# Binder edits at a helical face of an Hpt domain

The binder covers a mostly helical face of an Hpt domain-containing protein from *Candidatus* Thiosymbion oneisti. Leucine, methionine and tyrosine side chains give this face a hydrophobic middle, bordered by charged residues. The binder is a 64-residue minibinder with two helices.

Target sequence: MEEKRVNTESIATDLPAWDEAAALEIAGDNLDLARELVQMLVRGLPQDLSDLRRCFQASDWPLLTATAHRMRGATSYCGVPALDAHLKALEDSAKAGDRERVDAELAQVVREAERLTRTMTPTE

Starting binder: SSSSSRRARRLRRFRRSLERIYENNFGPYAEGAADDAADEDLERFRDMVDYLLRALERELAEED

Here is the predicted structure of the unmutated complex.
């Protein structure tokens, strides 16, 4: 895996939205627990995305960094590698004050959050 | 069997879920349970707890 290329499309192309095997490993082979964790994350994503967009519009990089970091507290344990990778890249870009990278990674975070939500919604 | 009872059940389930995750990832049988477990790993667990607790608190507040 090419883990250094956090700001490239290859991260989003190669990673699943929800890696059930990884989630099960974290949850001790308890699928109900693994699903509970990712569903709690998904229910919180609309507010989190709204907060990230607000921070971006205000160019409040410290608050954007803190918000991405807080989200990564959960994504690290939910088996959501694509979302987690782009949140890491977003956090790093905001720390660097690199507006163009922040813009690009925020778009990817939004895309992956929407993909995860679709993946975890059983019927629409 | 009121909103207080539902809240208590949700909190107990949440606590149990966290205990299972902790034991699985940091308990004596966990892979990487060496004495040198990085402070980063424990901080990340705490960050997960903080995030999920906030999420649960929001849900409980909306049920009022």
């Amino acid at each position: 895996m090419e883990e250094k290329r956090v700001n490239t499309e290859s991260i989003a192309t190669d990673l699943p939205a929800w890696d059930e095997a990884a989630a099960l490993e974290i949850a001790g082979d308890n699928l109900d627990l693994a699903r509970e964790l990712v569903q709690m994350l998904v229910r919180g994503l609309p507010q989190d995305l709204s907060d990230l967009r607000r921070c971006f519009q205000a160019s409040d990089w410290p608050l954007l960094t803190a918000t991405a970091h807080r989200m990564r507290g959960a994504t690290s344990y939910c088996g959501v590698p694509a979302l987690d990778a782009h949140l890491k890249a977003l956090e790093d870009s905001a720390k660097a004050g690199d507006r163009e990278r922040v813009d690009a990674e925020l778009a990817q975070v939004v895309r992956e959050a929407e993909r995860l939500t679709r993946t975890m919604t059983p019927t629409e | 069997s009121s909103s207080s009872s539902r809240r208590a059940r949700r909190l107990r389930r949440f606590r149990r879920s966290l205990e299972r995750i902790y034991e699985n990832n940091f308990g004596p049988y966990a892979e990487g349970a060496a004495d040198d477990a990085a402070d980063e790993d424990l901080e990340r667990f705490r960050d997960m707890v903080d995030y999920l607790l906030r999420a649960l608190e929001r849900e409980l507040a909306e049920e009022d």

No assay is involved: every structure is a model, and every outcome is a computed prediction. Each candidate is made from the running best, initially the starting binder, and compared with it. Edited positions always belong to the binder.

## The R43 edge and the M40 patch

The first candidate has R to M at position 20, F to G at position 26 and E to R at position 59. Binder R20 packs on target L33, F26 grazes target Y77, and E59 forms a salt bridge with target R43. It ranks far worse and is dropped. No reliable pose emerges. Placing arginine opposite R43 plausibly turns attraction into repulsion, though the other edits may contribute.

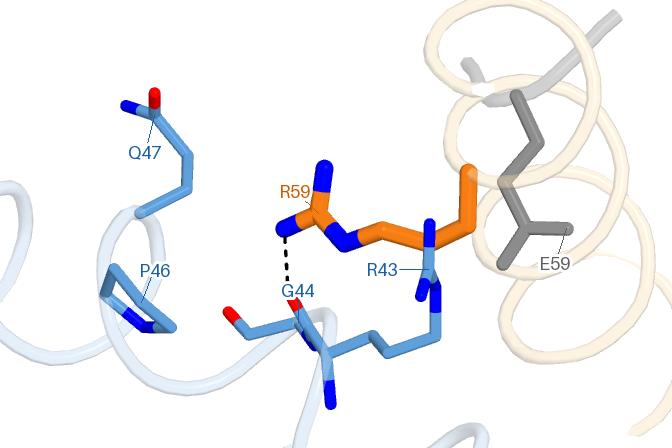
E to R at position 59 near target R43 and G44, with the old side chain gray, the new one orange and target residues blue. Dashes in these pictures mark polar contacts in a single prediction; the description keeps to bonds found in a majority of the models.

Next come D to I at position 41, F to Y at position 45 and L to F at position 52. The aspartate skims target Y77, the phenylalanine rests on it, and the leucine contacts target M40. This candidate is predicted to bind more tightly and becomes the running best. Binder F52 reaches target L37, M40, A74 and C78, and binder F14 gains target E36 and L37, while the other edited residues make little contact. The larger ring probably fills a hydrophobic hollow, although its effect is not isolated.

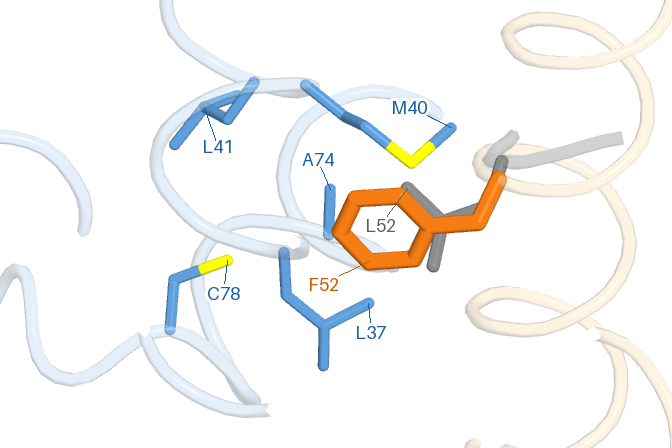
L to F at position 52, with target L37, M40, L41, A74 and C78.

## The binder loop and the surface from D48 to Y77

A lone edit, A to S at position 34, changes a loop residue with no lasting target contact. The ranking is essentially unchanged, and the running best stays. The serine also lies away from the target, which likely explains the indifference. A hydrogen bond from binder N24 to the target I26 backbone disappears at no evident cost.

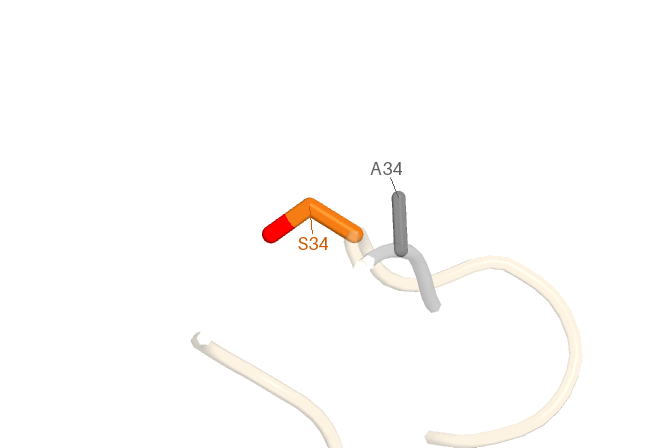
A to S at position 34, with no target residue near enough to draw.

The following candidate combines L to K at position 18, Y to F at position 51 and E to V at position 59. Binder L18 brushes target L37, and E59 pairs with target R43. Binder Y51 lies against target L41, D48, M71 and A74 and hydrogen-bonds to D48. The candidate scores far below the running best, and the model cannot place it with confidence. Losing the tyrosine hydroxyl, losing the salt bridge or putting a charge beside L37 could each be responsible.

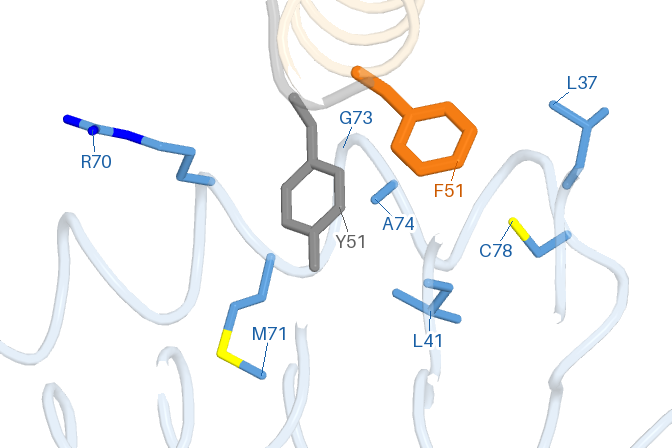
Y to F at position 51, with target L41, R70, M71 and A74.

Another candidate carries P to D at position 28, R to G at position 44, R to P at position 54 and E to A at position 62. Binder P28 and E62 have no stable target contact, R44 just reaches target Y77, and R54 sits near the like-charged target R70. The modelled interaction gets stronger, and all these edits are carried forward. The backbone of binder G44 now hydrogen-bonds to target Y77, and binder Y51 gains contact with R70. The other new residues stay clear of the target. Less repulsion and a closer backbone approach are plausible causes, but cannot be separated.

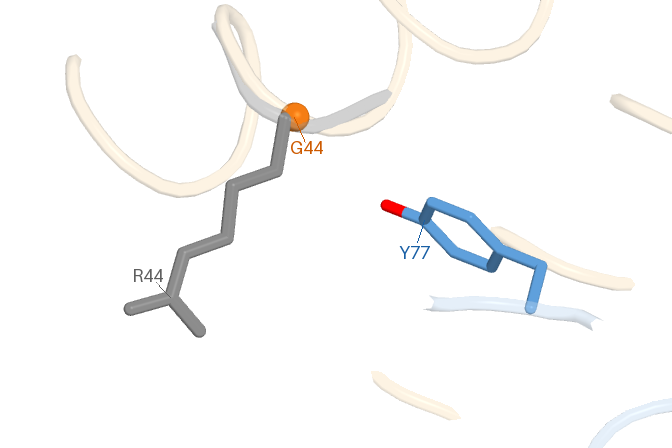
R to G at position 44, beside target Y77.

The next edits are G to E at position 44, M to L at position 48, F to M at position 52 and L to F at position 56. The glycine holds the backbone bond to target Y77, and the methionine packs on that ring. The phenylalanine spans target L37, M40, A74 and C78, and the leucine grazes M40. Together the edits are expected to hurt, so none is kept. Binder L48 still contacts Y77 and F56 settles on M40, but E44 loses the bond and M52 misses A74 and C78. Those losses probably outweigh the added packing.

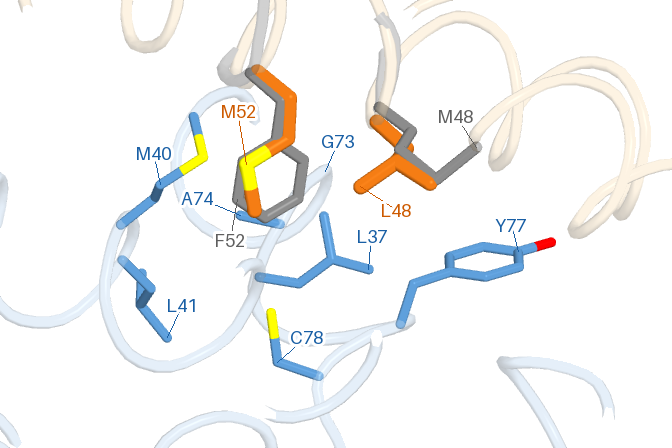
F to M at position 52 and M to L at position 48, with target L37, M40, A74, Y77 and C78.

## Around target I26, L33 and H69

N to E at position 25 alters a residue that only brushes target I26. This single edit is predicted to make binding much weaker and is discarded. The glutamate finds no lasting partner, binder N24 loses its bonds to the backbone of target E25 and I26, and binder Y51 no longer packs on target D48. An added negative charge near the target's acidic E25 may displace the binder.

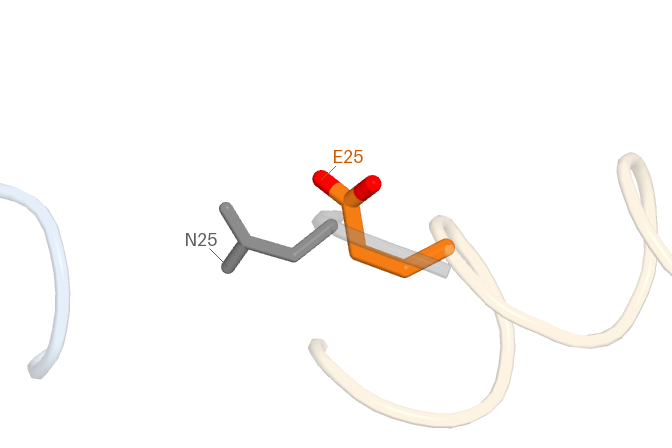
N to E at position 25, with the old binder laid onto the new pose and no target residue near enough to draw.

A broader candidate has I to W at position 21, D to Q at position 47, M to F at position 48 and F to L at position 52. Binder I21 touches target L33 and Y77, D47 hydrogen-bonds to target H69, M48 rests on Y77, and F52 fills the hollow by target M40. It ranks far worse, with no dependable pose. The two new rings may crowd Y77 while the leucine underfills the hollow.

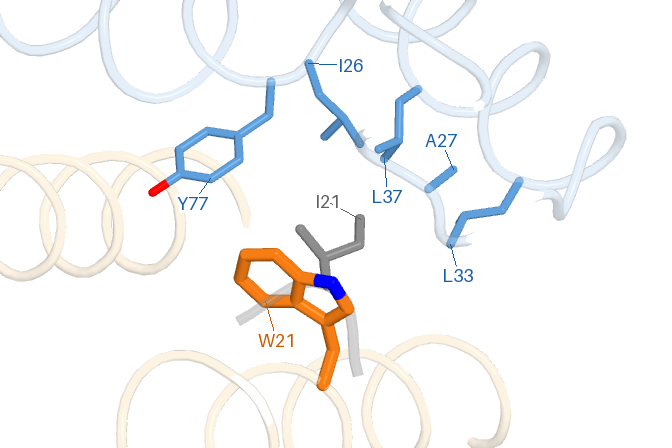
I to W at position 21, laid onto the earlier design's pose, with target I26, A27, L33, L37 and Y77.

L to T at position 18, I to V at position 21 and L to F at position 56 follow. The leucines lightly touch target L37 and M40, respectively, and the isoleucine bridges target L33 and Y77. The modelled interaction becomes much weaker. Binder F56 packs on M40, but T18 has no steady contact, V21 retains only Y77, and binder G44 loses its backbone bond. The smaller side chains probably leave the first helix less well seated.

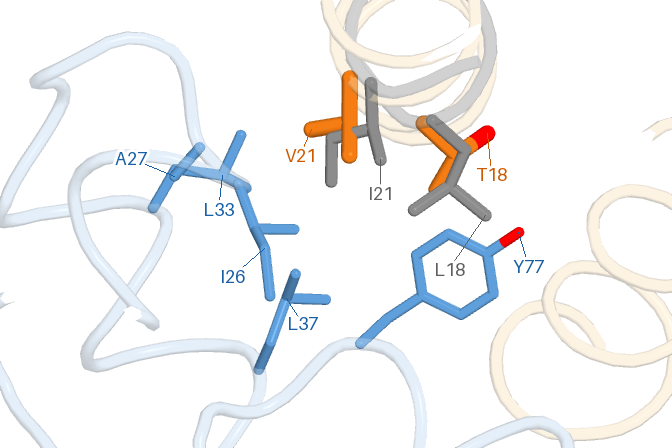
I to V at position 21 and L to T at position 18, with target L33, L37 and Y77.

The next candidate joins L to H at position 18, D to Y at position 47 and Y to F at position 51. These residues respectively skim target L37, bond to target H69, and bond to target D48 while packing around M71. It scores far below the running best, and its placement is uncertain. Removing the aspartate and the hydroxyl may strip this side of its polar anchors, though the histidine could also matter.

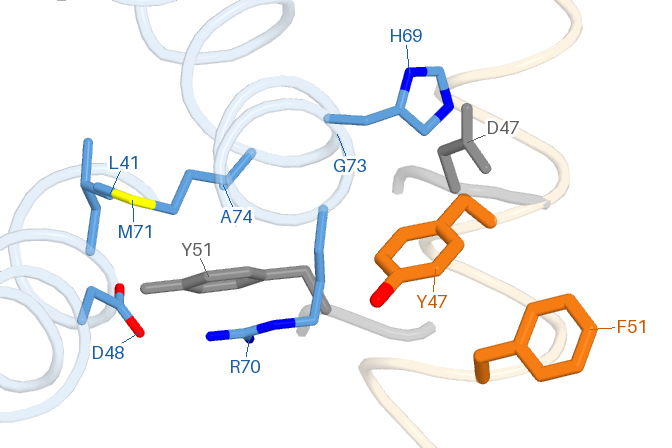
Y to F at position 51 and D to Y at position 47, laid onto the earlier design's pose, with target D48, H69, R70 and M71.

## The strip from target E36 to M40, and Y77

One candidate brings together F to W at position 14, L to T at position 18, A to S at position 55 and E to F at position 59. Binder F14 covers target E36, L37 and M40, L18 and A55 graze L37 and M40 respectively, and E59 pairs with target R43. The set is expected to hurt substantially. Binder W14 misses E36, F59 scarcely reaches R43, and T18 and S55 make only glancing contacts. Hydrogen bonds to target I26, H69 and Y77 also vanish. Binder F52 gains target L41, but the scattered losses suggest a poorer overall fit.

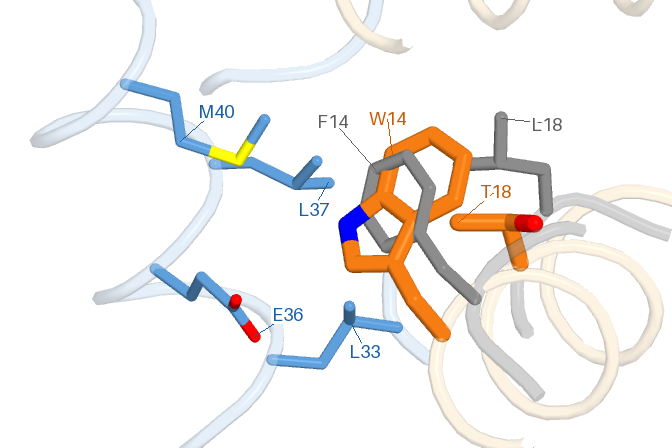
F to W at position 14 and L to T at position 18, with target L33, E36, L37 and M40.

F to Y at position 14 adds just a hydroxyl to the ring covering target E36, L37 and M40. The candidate ranks worse and is set aside. The tyrosine keeps the same partners, binder A55 gains target M40, and binder N24 loses its bond to target I26. These contacts do not clearly explain the drop, although a hydroxyl may be costly to bury here.

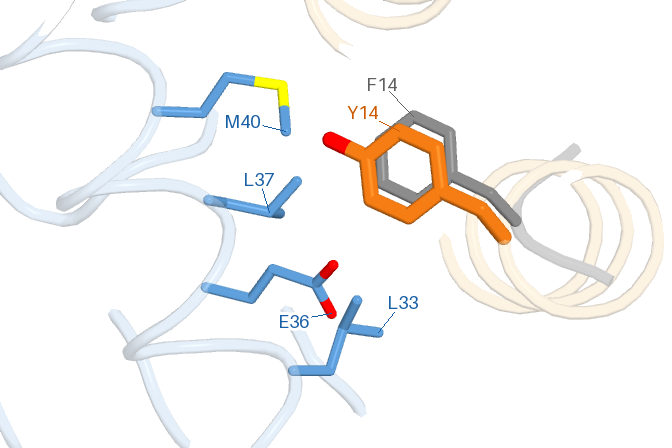
F to Y at position 14, with target L33, E36, L37 and M40.

The subsequent edits are L to E at position 18, N to S at position 24, N to D at position 25 and M to R at position 48. Binder L18 and N25 brush target L37 and I26, N24 bonds to the backbone of target E25 and I26, and M48 lies on target Y77. Predicted binding is far weaker, and no trustworthy pose results. Charges at positions 18 and 48 probably suit their nonpolar surroundings poorly, and position 25 again receives an acid.

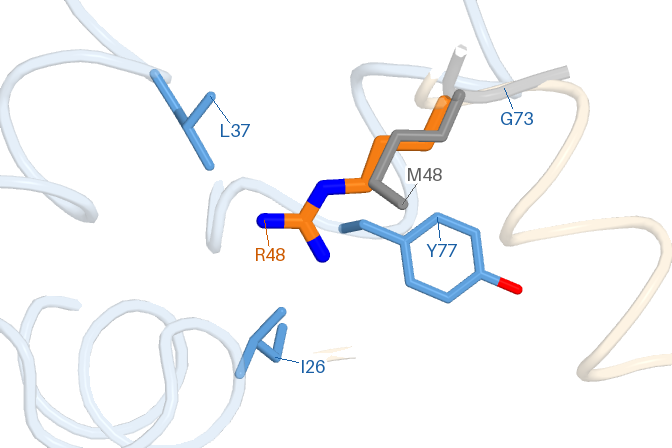
M to R at position 48, with target I26, L37, G73 and Y77.

S to M at position 17 comes with Y to M at position 45 and M to V at position 48. The serine contacts target L33, the tyrosine skims target Y77, and the methionine packs on it. This candidate scores far below the running best. Binder M17 spreads across target L33, E36, L37 and M40, and V48 keeps Y77. However, binder F14 loses E36 and L37, and binder D47 loses target H69. The longer residue at position 17 may compete with F14 for the same surface.

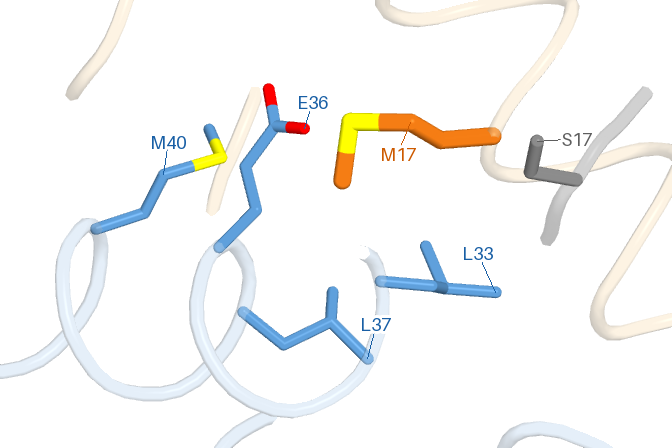
S to M at position 17, with target L33, E36, L37 and M40.

## The G28 loop and the central face

N to K at position 24 replaces the residue that hydrogen-bonds to the backbone of target E25 and I26. The edit is predicted to tighten binding, and this candidate becomes the running best. The lysine gives up those bonds and packs against target G28. Its length may suit this loop, and its charge may complement nearby target E25, although no salt bridge to it appears.

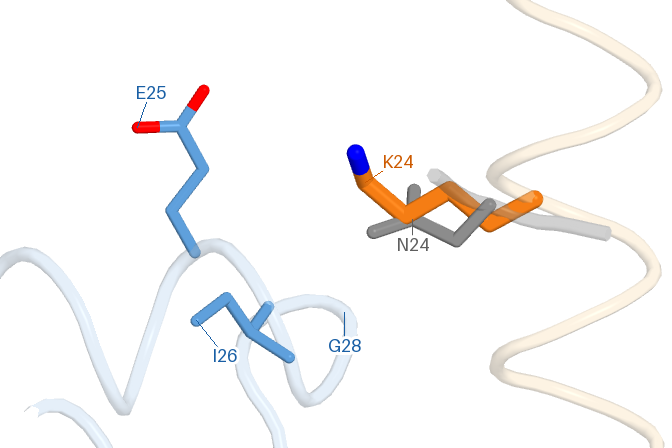
N to K at position 24, with target E25, I26 and G28.

R to N at position 10, Y to H at position 51 and F to R at position 52 are then combined. In the running best, binder R10 forms a salt bridge with target E36, Y51 bonds to target D48 and packs around M71, and F52 occupies the hydrophobic hollow. The candidate ranks far worse and yields no convincing pose. Arginine in that hollow is a likely liability, but the other edits also remove side chains with established partners.

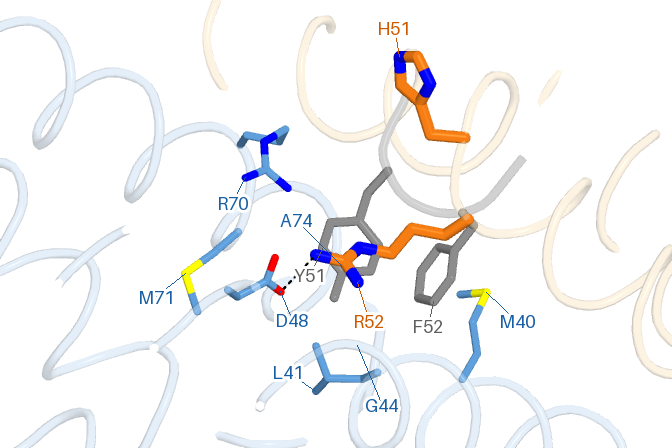
F to R at position 52 and Y to H at position 51, with target M40, L41, D48, M71 and A74.

A further candidate has R to K at position 10, I to D at position 21 and D to S at position 47. The arginine pairs with target E36, the isoleucine packs on target A27, L33 and Y77, and the aspartate bonds to target H69. The modelled interaction gets much weaker, and the pose is unresolved. Burying a carboxylate where the isoleucine sat seems especially unfavorable, though it is not tested alone.

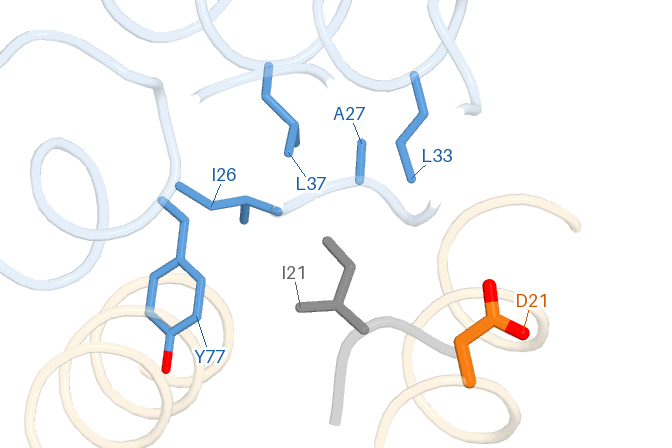
I to D at position 21, laid onto the earlier design's pose, with target I26, A27, L33, L37 and Y77.

## The resulting interface

The overall best is the candidate that introduces K24. It also carries D28, I41, G44, Y45, F52, P54 and A62, ranks far better than the starting binder, and has a confidently predicted interface.

Final binder: SSSSSRRARRLRRFRRSLERIYEKNFGDYAEGAADDAADEILEGYRDMVDYFLPALERELAAED

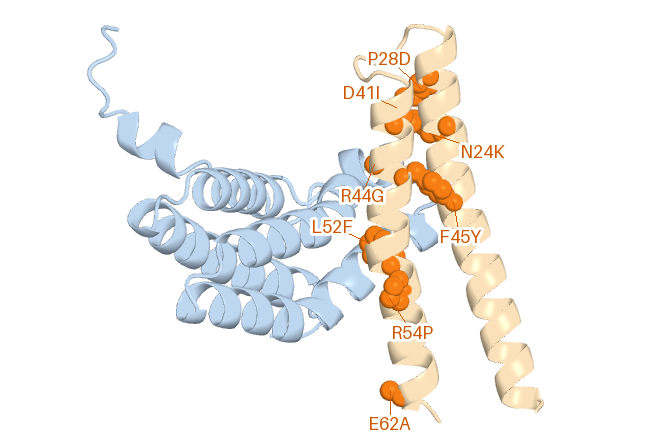
The final complex, with the target pale blue, the binder pale orange and side chains that differ from the start as orange spheres.

The predictions favor a hydrophobic center with well-matched side chains. Binder F14 covers target L37 and M40, and F52 extends that packing to target A74 and C78. Binder I21 and M48 meet target Y77, while a small S17 appears to leave room for F14.

Around this center, the favored design has polar and charged partners. Binder Y51 supplies both a ring and a hydrogen bond to target D48, and binder D47 bonds to target H69. Binder R10 and E59 pair with target E36 and R43, respectively. The backbone at positions 44 and 45 bonds to target Y77, and binder K24 lies against target G28.

Single edits give the clearest guidance: the predictions prefer lysine to asparagine at position 24 and phenylalanine to tyrosine at position 14, and disfavor glutamate at position 25. Grouped edits, less conclusively, argue against polar replacements for binder L18, charges at positions 21, 48 and 52, arginine facing target R43 or R70, and loss of the Y51 hydroxyl or the acids at positions 47 and 59.